# Nanobody design against a DUF6455 domain protein

A tryptophan projects from a helix of the DUF6455 domain-containing protein from Rhodobacterales, beside a phenylalanine and a methionine. A 122-residue nanobody (VHH) is modelled against this patch. All structures and binding outcomes here are computational predictions, and none comes from an assay.

Target: MPIDFSVRPLGDPMHHFWLAQSMAKATGVDLVGAMQGGRIAQQDWADMITHCRGCAWAEGCAHWLDAQESGMADVPSDCVNAAVFTGLKT

Starting nanobody: QVQLVESGGGSVQAGGSLRLSCAASGSISSIIAAGWYRQAPGKQRELVAAIDIFGMIFYADFVKGRFTISRDNAKNTVYLQMNSLKPEDTAVYYCKALIDEDPGIASYSDYWGQGTQVTVSS

Predicted structure:
Amino acid sequence: MPIDFSVRPLGDPMHHFWLAQSMAKATGVDLVGAMQGGRIAQQDWADMITHCRGCAWAEGCAHWLDAQESGMADVPSDCVNAAVFTGLKT
Amino acid sequence: QVQLVESGGGSVQAGGSLRLSCAASGSISSIIAAGWYRQAPGKQRELVAAIDIFGMIFYADFVKGRFTISRDNAKNTVYLQMNSLKPEDTAVYYCKALIDEDPGIASYSDYWGQGTQVTVSS
Repeated sequence: MPIDFSVRPLGDPMHHFWLAQSMAKATGVDLVGAMQGGRIAQQDWADMITHCRGCAWAEGCAHWLDAQESGMADVPSDCVNAAVFTGLKT
Repeated sequence: QVQLVESGGGSVQAGGSLRLSCAASGSISSIIAAGWYRQAPGKQRELVAAIDIFGMIFYADFVKGRFTISRDNAKNTVYLQMNSLKPEDTAVYYCKALIDEDPGIASYSDYWGQGTQVTVSS
């Protein structure tokens, strides 16, 4: 049973790195184009991965991504980086 | 289609070094992200190291500074330099890569190599 005072450590950095990459792939975000066009820098990407590591929806995110085979999914609102990903879609 | 081919595996004594290569060929604009995984008999496949086009690099805790991941964009190749090898490092090493196949369209696909054996004897 969950307890009200449980501590939630940050998720594994490599796992969340791949979750973030997979989210961009599944939703059609062109990370290379965004970087080349100056819309996202390396520090912005690093921050997004760090945000992803703190996501309470990580298990749900992984299951959702497993069901996606298209680069045209809408960014799910449960993603902690949803605003950034949505803003990069053009 | 894209193929990933690992090479550089083999047998070495403890304390030795090997350099693994993962060469991507086919319809490739760029390698967006790549990682090395390993799987020993009877164990789950585990992440070893990852690198991406933004320059982010990650290592598993067990690496402890012994391995270095790098890439050569001109050759579409990712490397894993493995130093101070231990018998515990014995496994099949797999390359995984997220590939941009068509510039200007976000057409990214995941690919896996077939694996290369690393055996470290005491």

Numbering is sequential along each chain, with no antibody scheme. The tryptophan is target W18, and its neighbours are F17 and M14. At the start, nanobody A33, L47 and K96 surround W18, CDR2 stretches from target F17 to the helix carrying W45, and CDR3 reaches target K25 and D30. Each step edits the best nanobody so far, called the reference.

## CDR1 and its surroundings

In the G35K+L98N variant, the interaction with the target is predicted to be greatly weakened. Nanobody G35 in CDR1 and L98 in CDR3 both graze target W18 in the reference, and the variant cannot be placed reliably. Lysine may need room that glycine does not, while asparagine is a poorer match for an aromatic surface, but the two effects are not separated. Both edits are dropped.

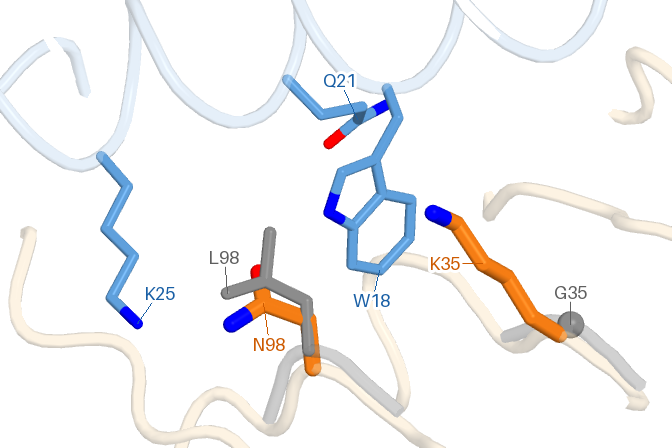
G35K and L98N near target W18, Q21 and K25, with old side chains in gray, new ones in orange and target residues in blue. These views use one predicted model apiece and draw its polar contacts as dashes; the text counts only contacts that most of the models share.

The A34G variant outperforms the reference in predicted binding. This CDR1 position only brushes target W18 with either residue, so its own contacts do not explain the gain. Elsewhere, nanobody Y108 acquires a backbone hydrogen bond to target S70, perhaps because removing a methyl group lets the loops settle differently. A34G is carried forward.

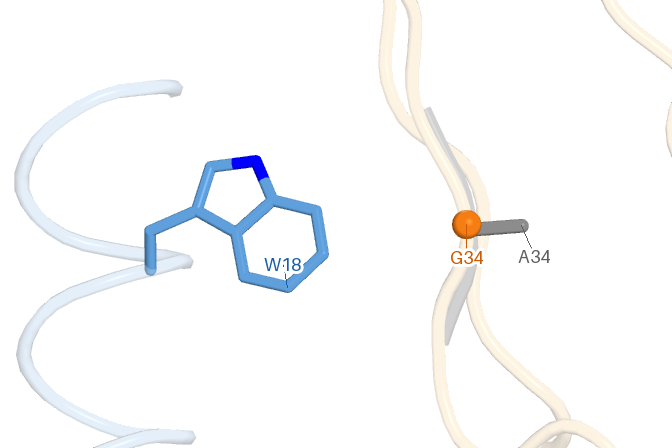
A34G beside target W18.

## CDR2, CDR3 and the central helix

Relative to the reference, D52Y+L98A+Y108T+D110E sharply weakens the modelled association. Beforehand, nanobody D52 hydrogen-bonds to target Q21 and W45, and nanobody Y108 to target D30 and S70. Target K25 lies against nanobody L98 and forms a salt bridge with D110. With all four changed, no dependable pose emerges and no single edit can be blamed. The reference stays.

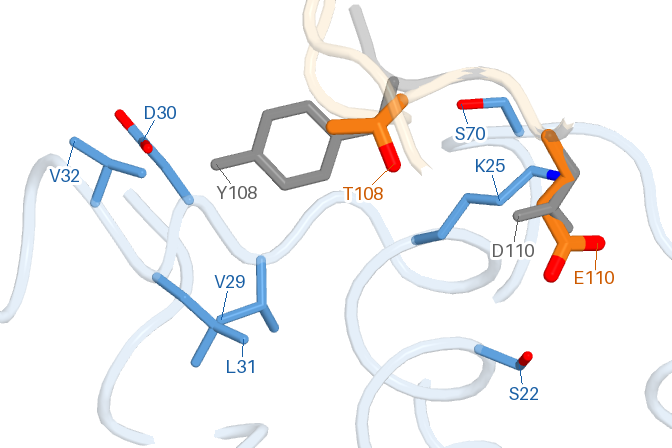
Y108T and D110E, laid onto the earlier design's pose, near target K25, D30 and S70.

Taken on its own, F58Y appears to disfavor binding in the prediction. Either ring at this CDR2 position rests against target P13, M14, F17 and I49, so the contacts leave the loss unexplained. The added hydroxyl may be awkward among these nonpolar groups in the current pose. The edit is not kept at this step.

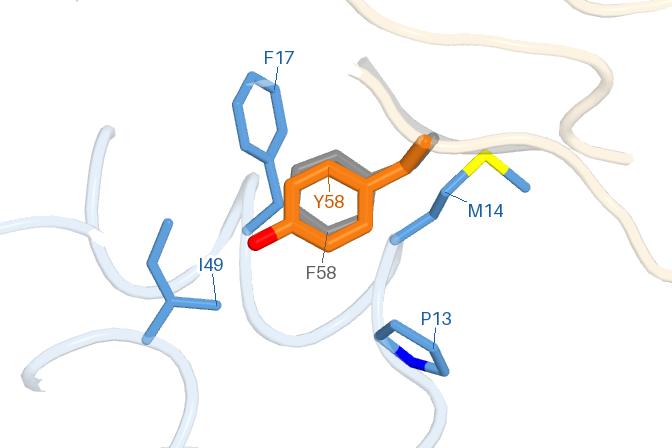
F58Y among target P13, M14, F17 and I49.

Upon I53S, the complex is predicted to form far less readily. The CDR2 isoleucine makes a hydrophobic contact with target V32, which serine hardly reaches. Nanobody M56 gains contact with target W45, but nanobody Y108 loses its hydrogen bond to target D30. In this pose the losses seem to go uncompensated, and the reference is unchanged.

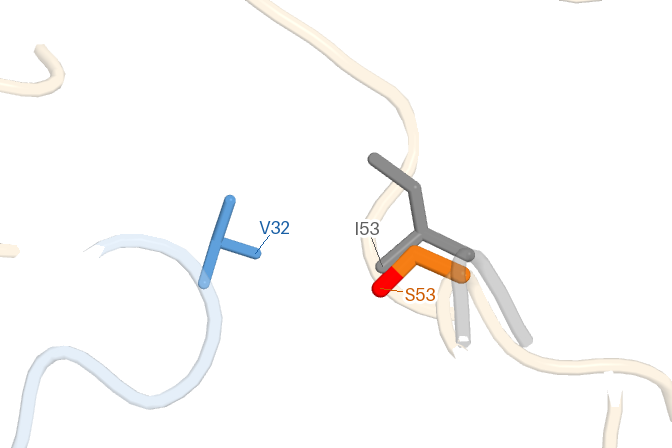
I53S next to target V32.

In the F58I+Y108D variant, the computed interaction is much weaker. Nanobody I58 keeps target P13, M14 and F17 but falls short of I49. In CDR3, D108 holds none of the tyrosine's contacts with target K25, D30 and S70, and the salt bridge from nanobody D110 disappears too. An acid near target D30 could be repelled. Neither edit is retained.

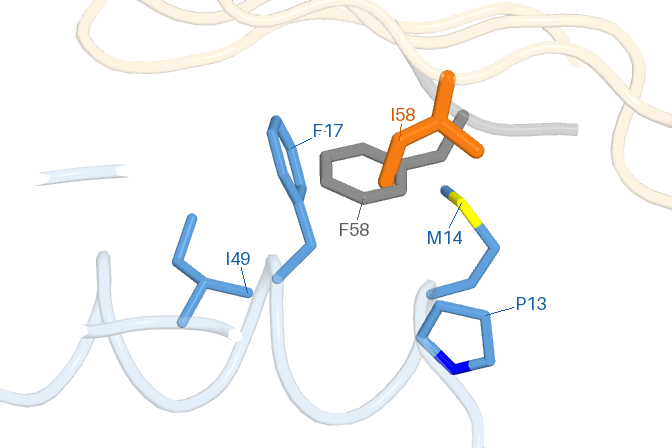
F58I with target P13, M14, F17 and I49.

The L98P+Y108W variant underperforms the reference by a wide margin in predicted binding. Both original CDR3 residues lean on target K25, and the variant has no trustworthy placement. Proline restricts the backbone and tryptophan adds bulk, so either could distort the loop. The pair is discarded.

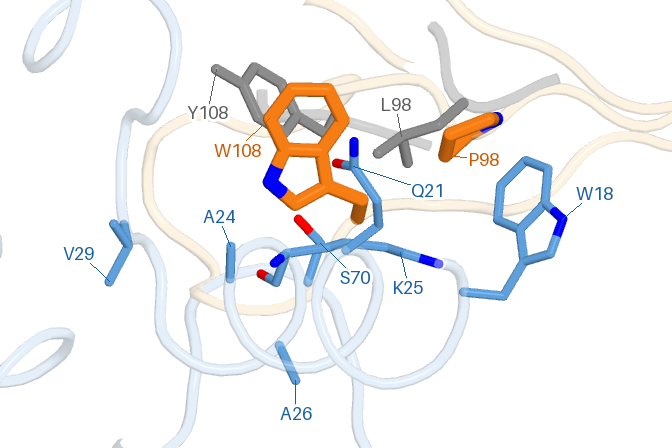
L98P and Y108W, laid onto the earlier design's pose, near target W18, Q21, K25 and S70.

Relative to the reference, D52K severely weakens the predicted association. The CDR2 aspartate sits against target F17 and hydrogen-bonds to Q21 and W45, whereas lysine leaves the pose uncertain. Lysine is long, positive and unable to accept a hydrogen bond from a tryptophan NH, which suggests that this position needs a compact acceptor. D52 stays.

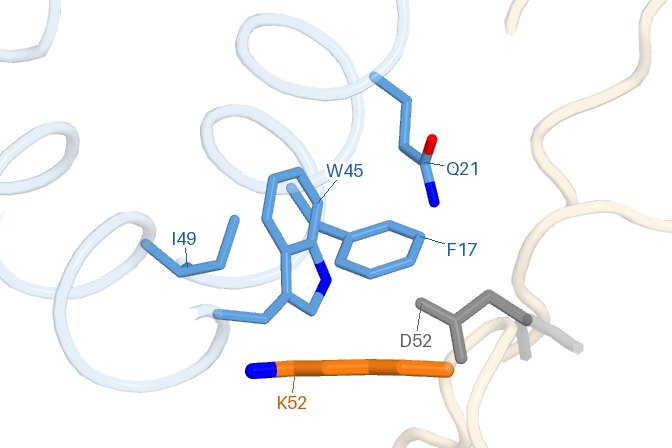
D52K among target F17, Q21, W45 and I49.

Taken as a pair, A33Y+L98H appears to strongly disfavor modelled binding. In the reference, nanobody A33 fits against target F17, W18 and Q21, and nanobody L98 also meets Q21. Two new rings may overcrowd this face of the helix, though the variant gives no reliable structure to check. Both edits are set aside.

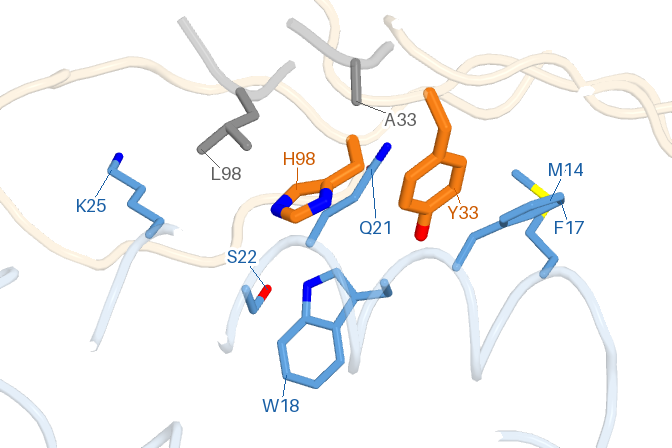
A33Y and L98H facing target F17, W18, Q21 and K25.

## The CDR2 hairpin and the CDR3 tip

Upon D52E+I53A+G55H+M56L, the complex is expected to form more readily. In CDR2, E52 keeps the contact with target F17 and the hydrogen bond to W45, but loses the bond to Q21. Nanobody A53 gives up target V32, H55 only skims target Q42 as glycine does, and L56 takes over methionine's contacts with target A46 and I49.

The pose also shifts. Nanobody A33 moves from target W18 and Q21 toward M14, nanobody I32 meets target Q21, and framework Y37 hydrogen-bonds to target D12. This new seating may be why a small residue at 53 is now tolerated. All four edits enter the reference, with none individually credited.

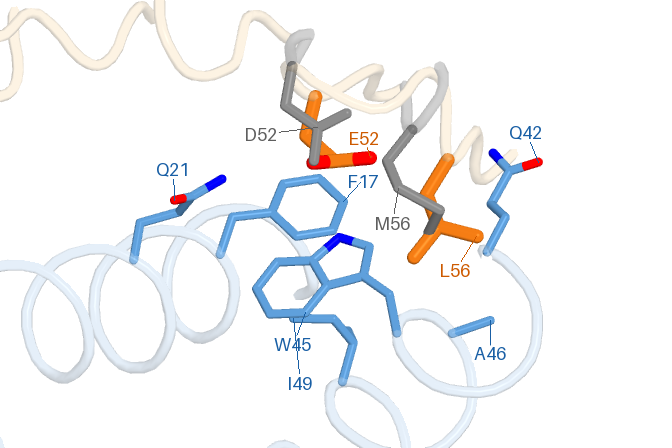
D52E and M56L near target F17, Q21, W45, A46 and I49.

In the F58W variant, the predicted interaction is roughly preserved. Nanobody F58 now contacts target P13, F17, I49 and R53, of which tryptophan retains only P13. Gains nearby may offset this, as nanobody E52 hydrogen-bonds to target Q21 and nanobody L56 reaches target W45. The reference keeps F58.

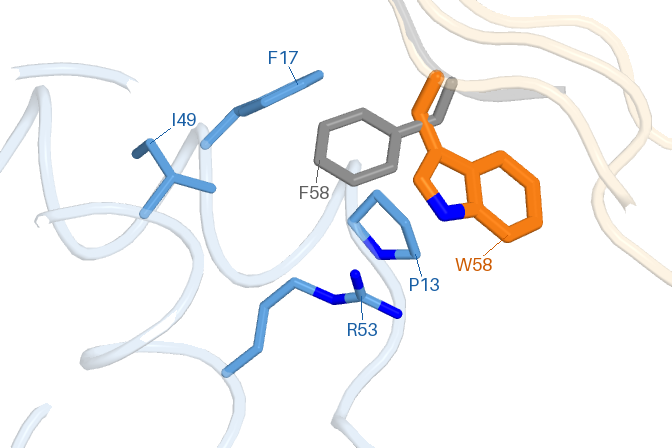
F58W with target P13, F17, I49 and R53.

The G35Y+F54M+P103A variant falls far below the reference in computed binding. Nanobody F54 normally nestles among target L31, V32, M35 and W45, while G35 lies close to target M14 and P103 makes a backbone hydrogen bond to target S70. The variant finds no convincing pose. Losing the ring at 54 and adding one at 35 are both plausible causes, and none of the edits is kept.

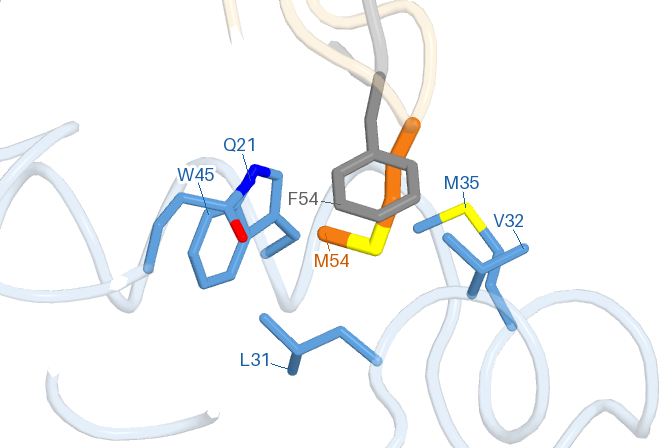
F54M beside target L31, V32, M35 and W45.

Relative to the reference, F54R+A106L greatly weakens the modelled association. Arginine abandons the hydrophobic cluster that holds nanobody F54, a poor setting for a charge, and just grazes target Q42. Nanobody L106 spreads over more of the target's Q68 to G71 loop than alanine does, yet the backbone hydrogen bonds of CDR3 residues 102, 103, 104 and 106 are lost. Either disruption could account for the result, and the reference stands.

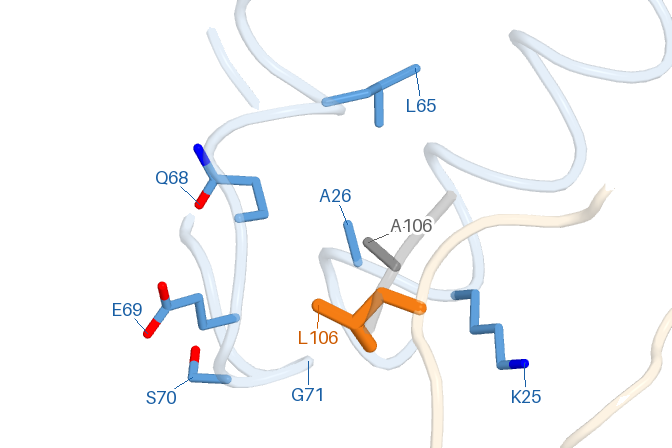
A106L near target K25, A26 and the loop from Q68 to G71.

Taken together, A53S+F58Y+G104T appears to favor predicted binding. Nanobody S53 hydrogen-bonds to target Q21, which alanine only approaches. Y58 keeps the phenylalanine's partners, and T104 keeps the main-chain bond to target S70. Nanobody E52 also bonds to Q21, and L56 adds target Q42 and W45. S53 and Y58 are each unfavorable alone in the earlier pose, so their value probably depends on context: here serine replaces alanine and has no contact with target V32 to lose. All three edits are carried forward.

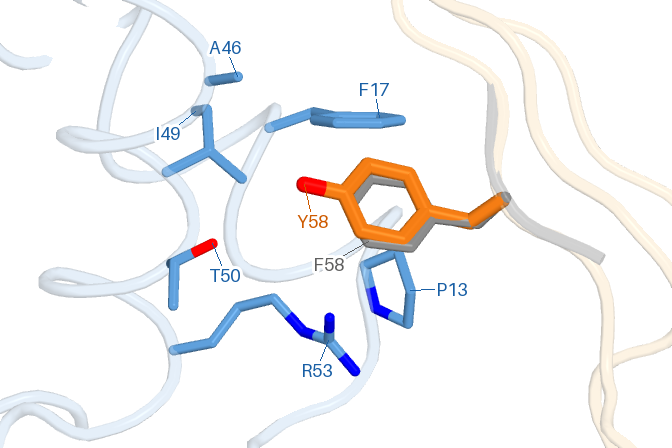
F58Y among target P13, F17, I49 and R53.

## Around target M14, W18 and the Q68 loop

Upon K96G, the complex is computed to form much less readily. At the base of CDR3, K96 lies against target M14, which glycine scarcely reaches. Nanobody H55 and L56 also lose contacts with target Q42, although L56 gains target F17. The lysine's long aliphatic stem probably fills space at the interface and may support the loop. K96 stays.

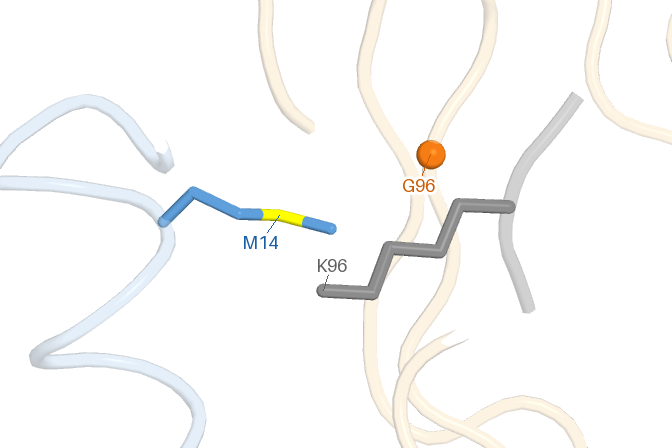
K96G beside target M14.

In the A50V+P103W+A106H variant, the predicted interaction is weakened. Nanobody V50 adds target F17 to alanine's contact with M14, but W103 loses proline's backbone bond to target S70 and has no lasting partner. Nanobody H106 still bonds to the backbone of target Q68, though the pairing of main chains is gone. Nanobody Y37, L56 and Y58 each lose some contact as well. The larger residues may disturb a close fit, and the set is dropped.

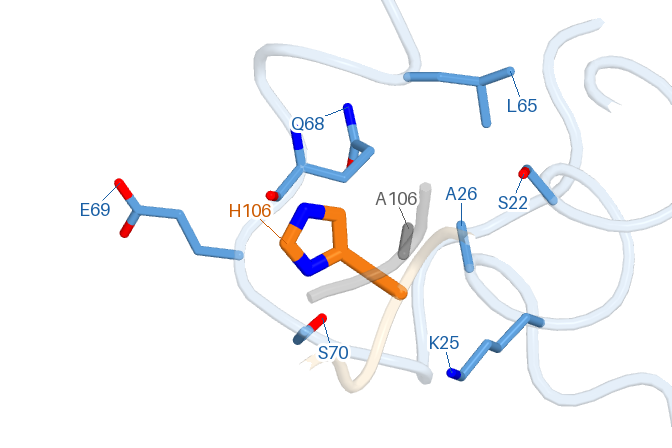
A106H near target A26, Q68, E69 and S70.

The E52D+S107T variant surpasses the reference in modelled binding. Nanobody D52 keeps target F17 and the hydrogen bond to W45 while giving up the bond to Q21. In CDR3, T107 retains serine's contact with target W18 and adds L65, plausibly through its extra methyl group. Elsewhere, nanobody H55 and L56 release target Q42, and L56 gains target F17 as nanobody L98 loses it. The gain cannot be assigned to either edit alone, and both are kept.

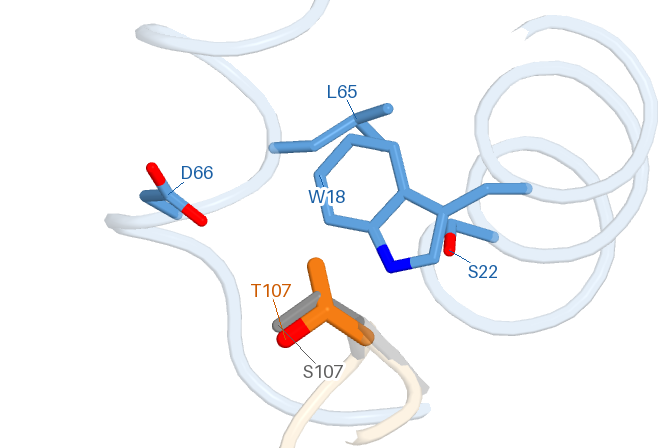
S107T with target W18, S22, L65 and D66.

## The whole interface

The best design overall carries A34G+I53S+G55H+M56L+F58Y+G104T+S107T, with position 52 back at aspartate. It is predicted to bind far better than the starting nanobody, and its interface is modelled with confidence.

Final nanobody: QVQLVESGGGSVQAGGSLRLSCAASGSISSIIAGGWYRQAPGKQRELVAAIDSFHLIYYADFVKGRFTISRDNAKNTVYLQMNSLKPEDTAVYYCKALIDEDPTIATYSDYWGQGTQVTVSS

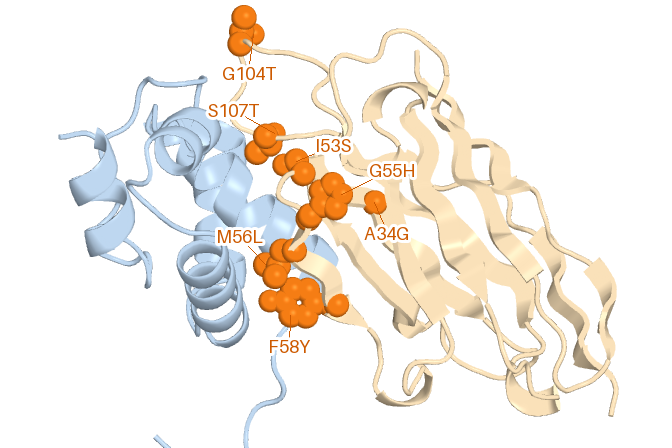
The final complex, with the target in pale blue, the nanobody in pale orange and side chains that differ from the start as orange spheres.

The predictions favor a CDR2 that combines hydrophobic contact with a well-placed acid. That means phenylalanine at nanobody 54 for target L31, V32, M35 and W45, and aspartate or glutamate at 52 to accept a hydrogen bond from target W45. Leucine at 56 and an aromatic ring at 58 cover target F17 and I49. Nanobody position 53 appears to depend on the pose, with isoleucine suiting target V32 and serine suiting target Q21.

Around target M14 and W18, the favored nanobody keeps small residues at 33 to 35, a long side chain at K96, and L98, T107 and Y108 against the helix. Nanobody Y37 hydrogen-bonds to target D12, and nanobody D100 pairs with target K25. The CDR3 tip holds target K25, Q68 and S70 largely through backbone hydrogen bonds.

Single edits argue against lysine at nanobody 52 and against removing the side chain at 96. With less certainty, because those edits come in combinations, the predictions also disfavor replacing F54, L98 or Y108 and adding bulk at 33, 35, 103 or 106.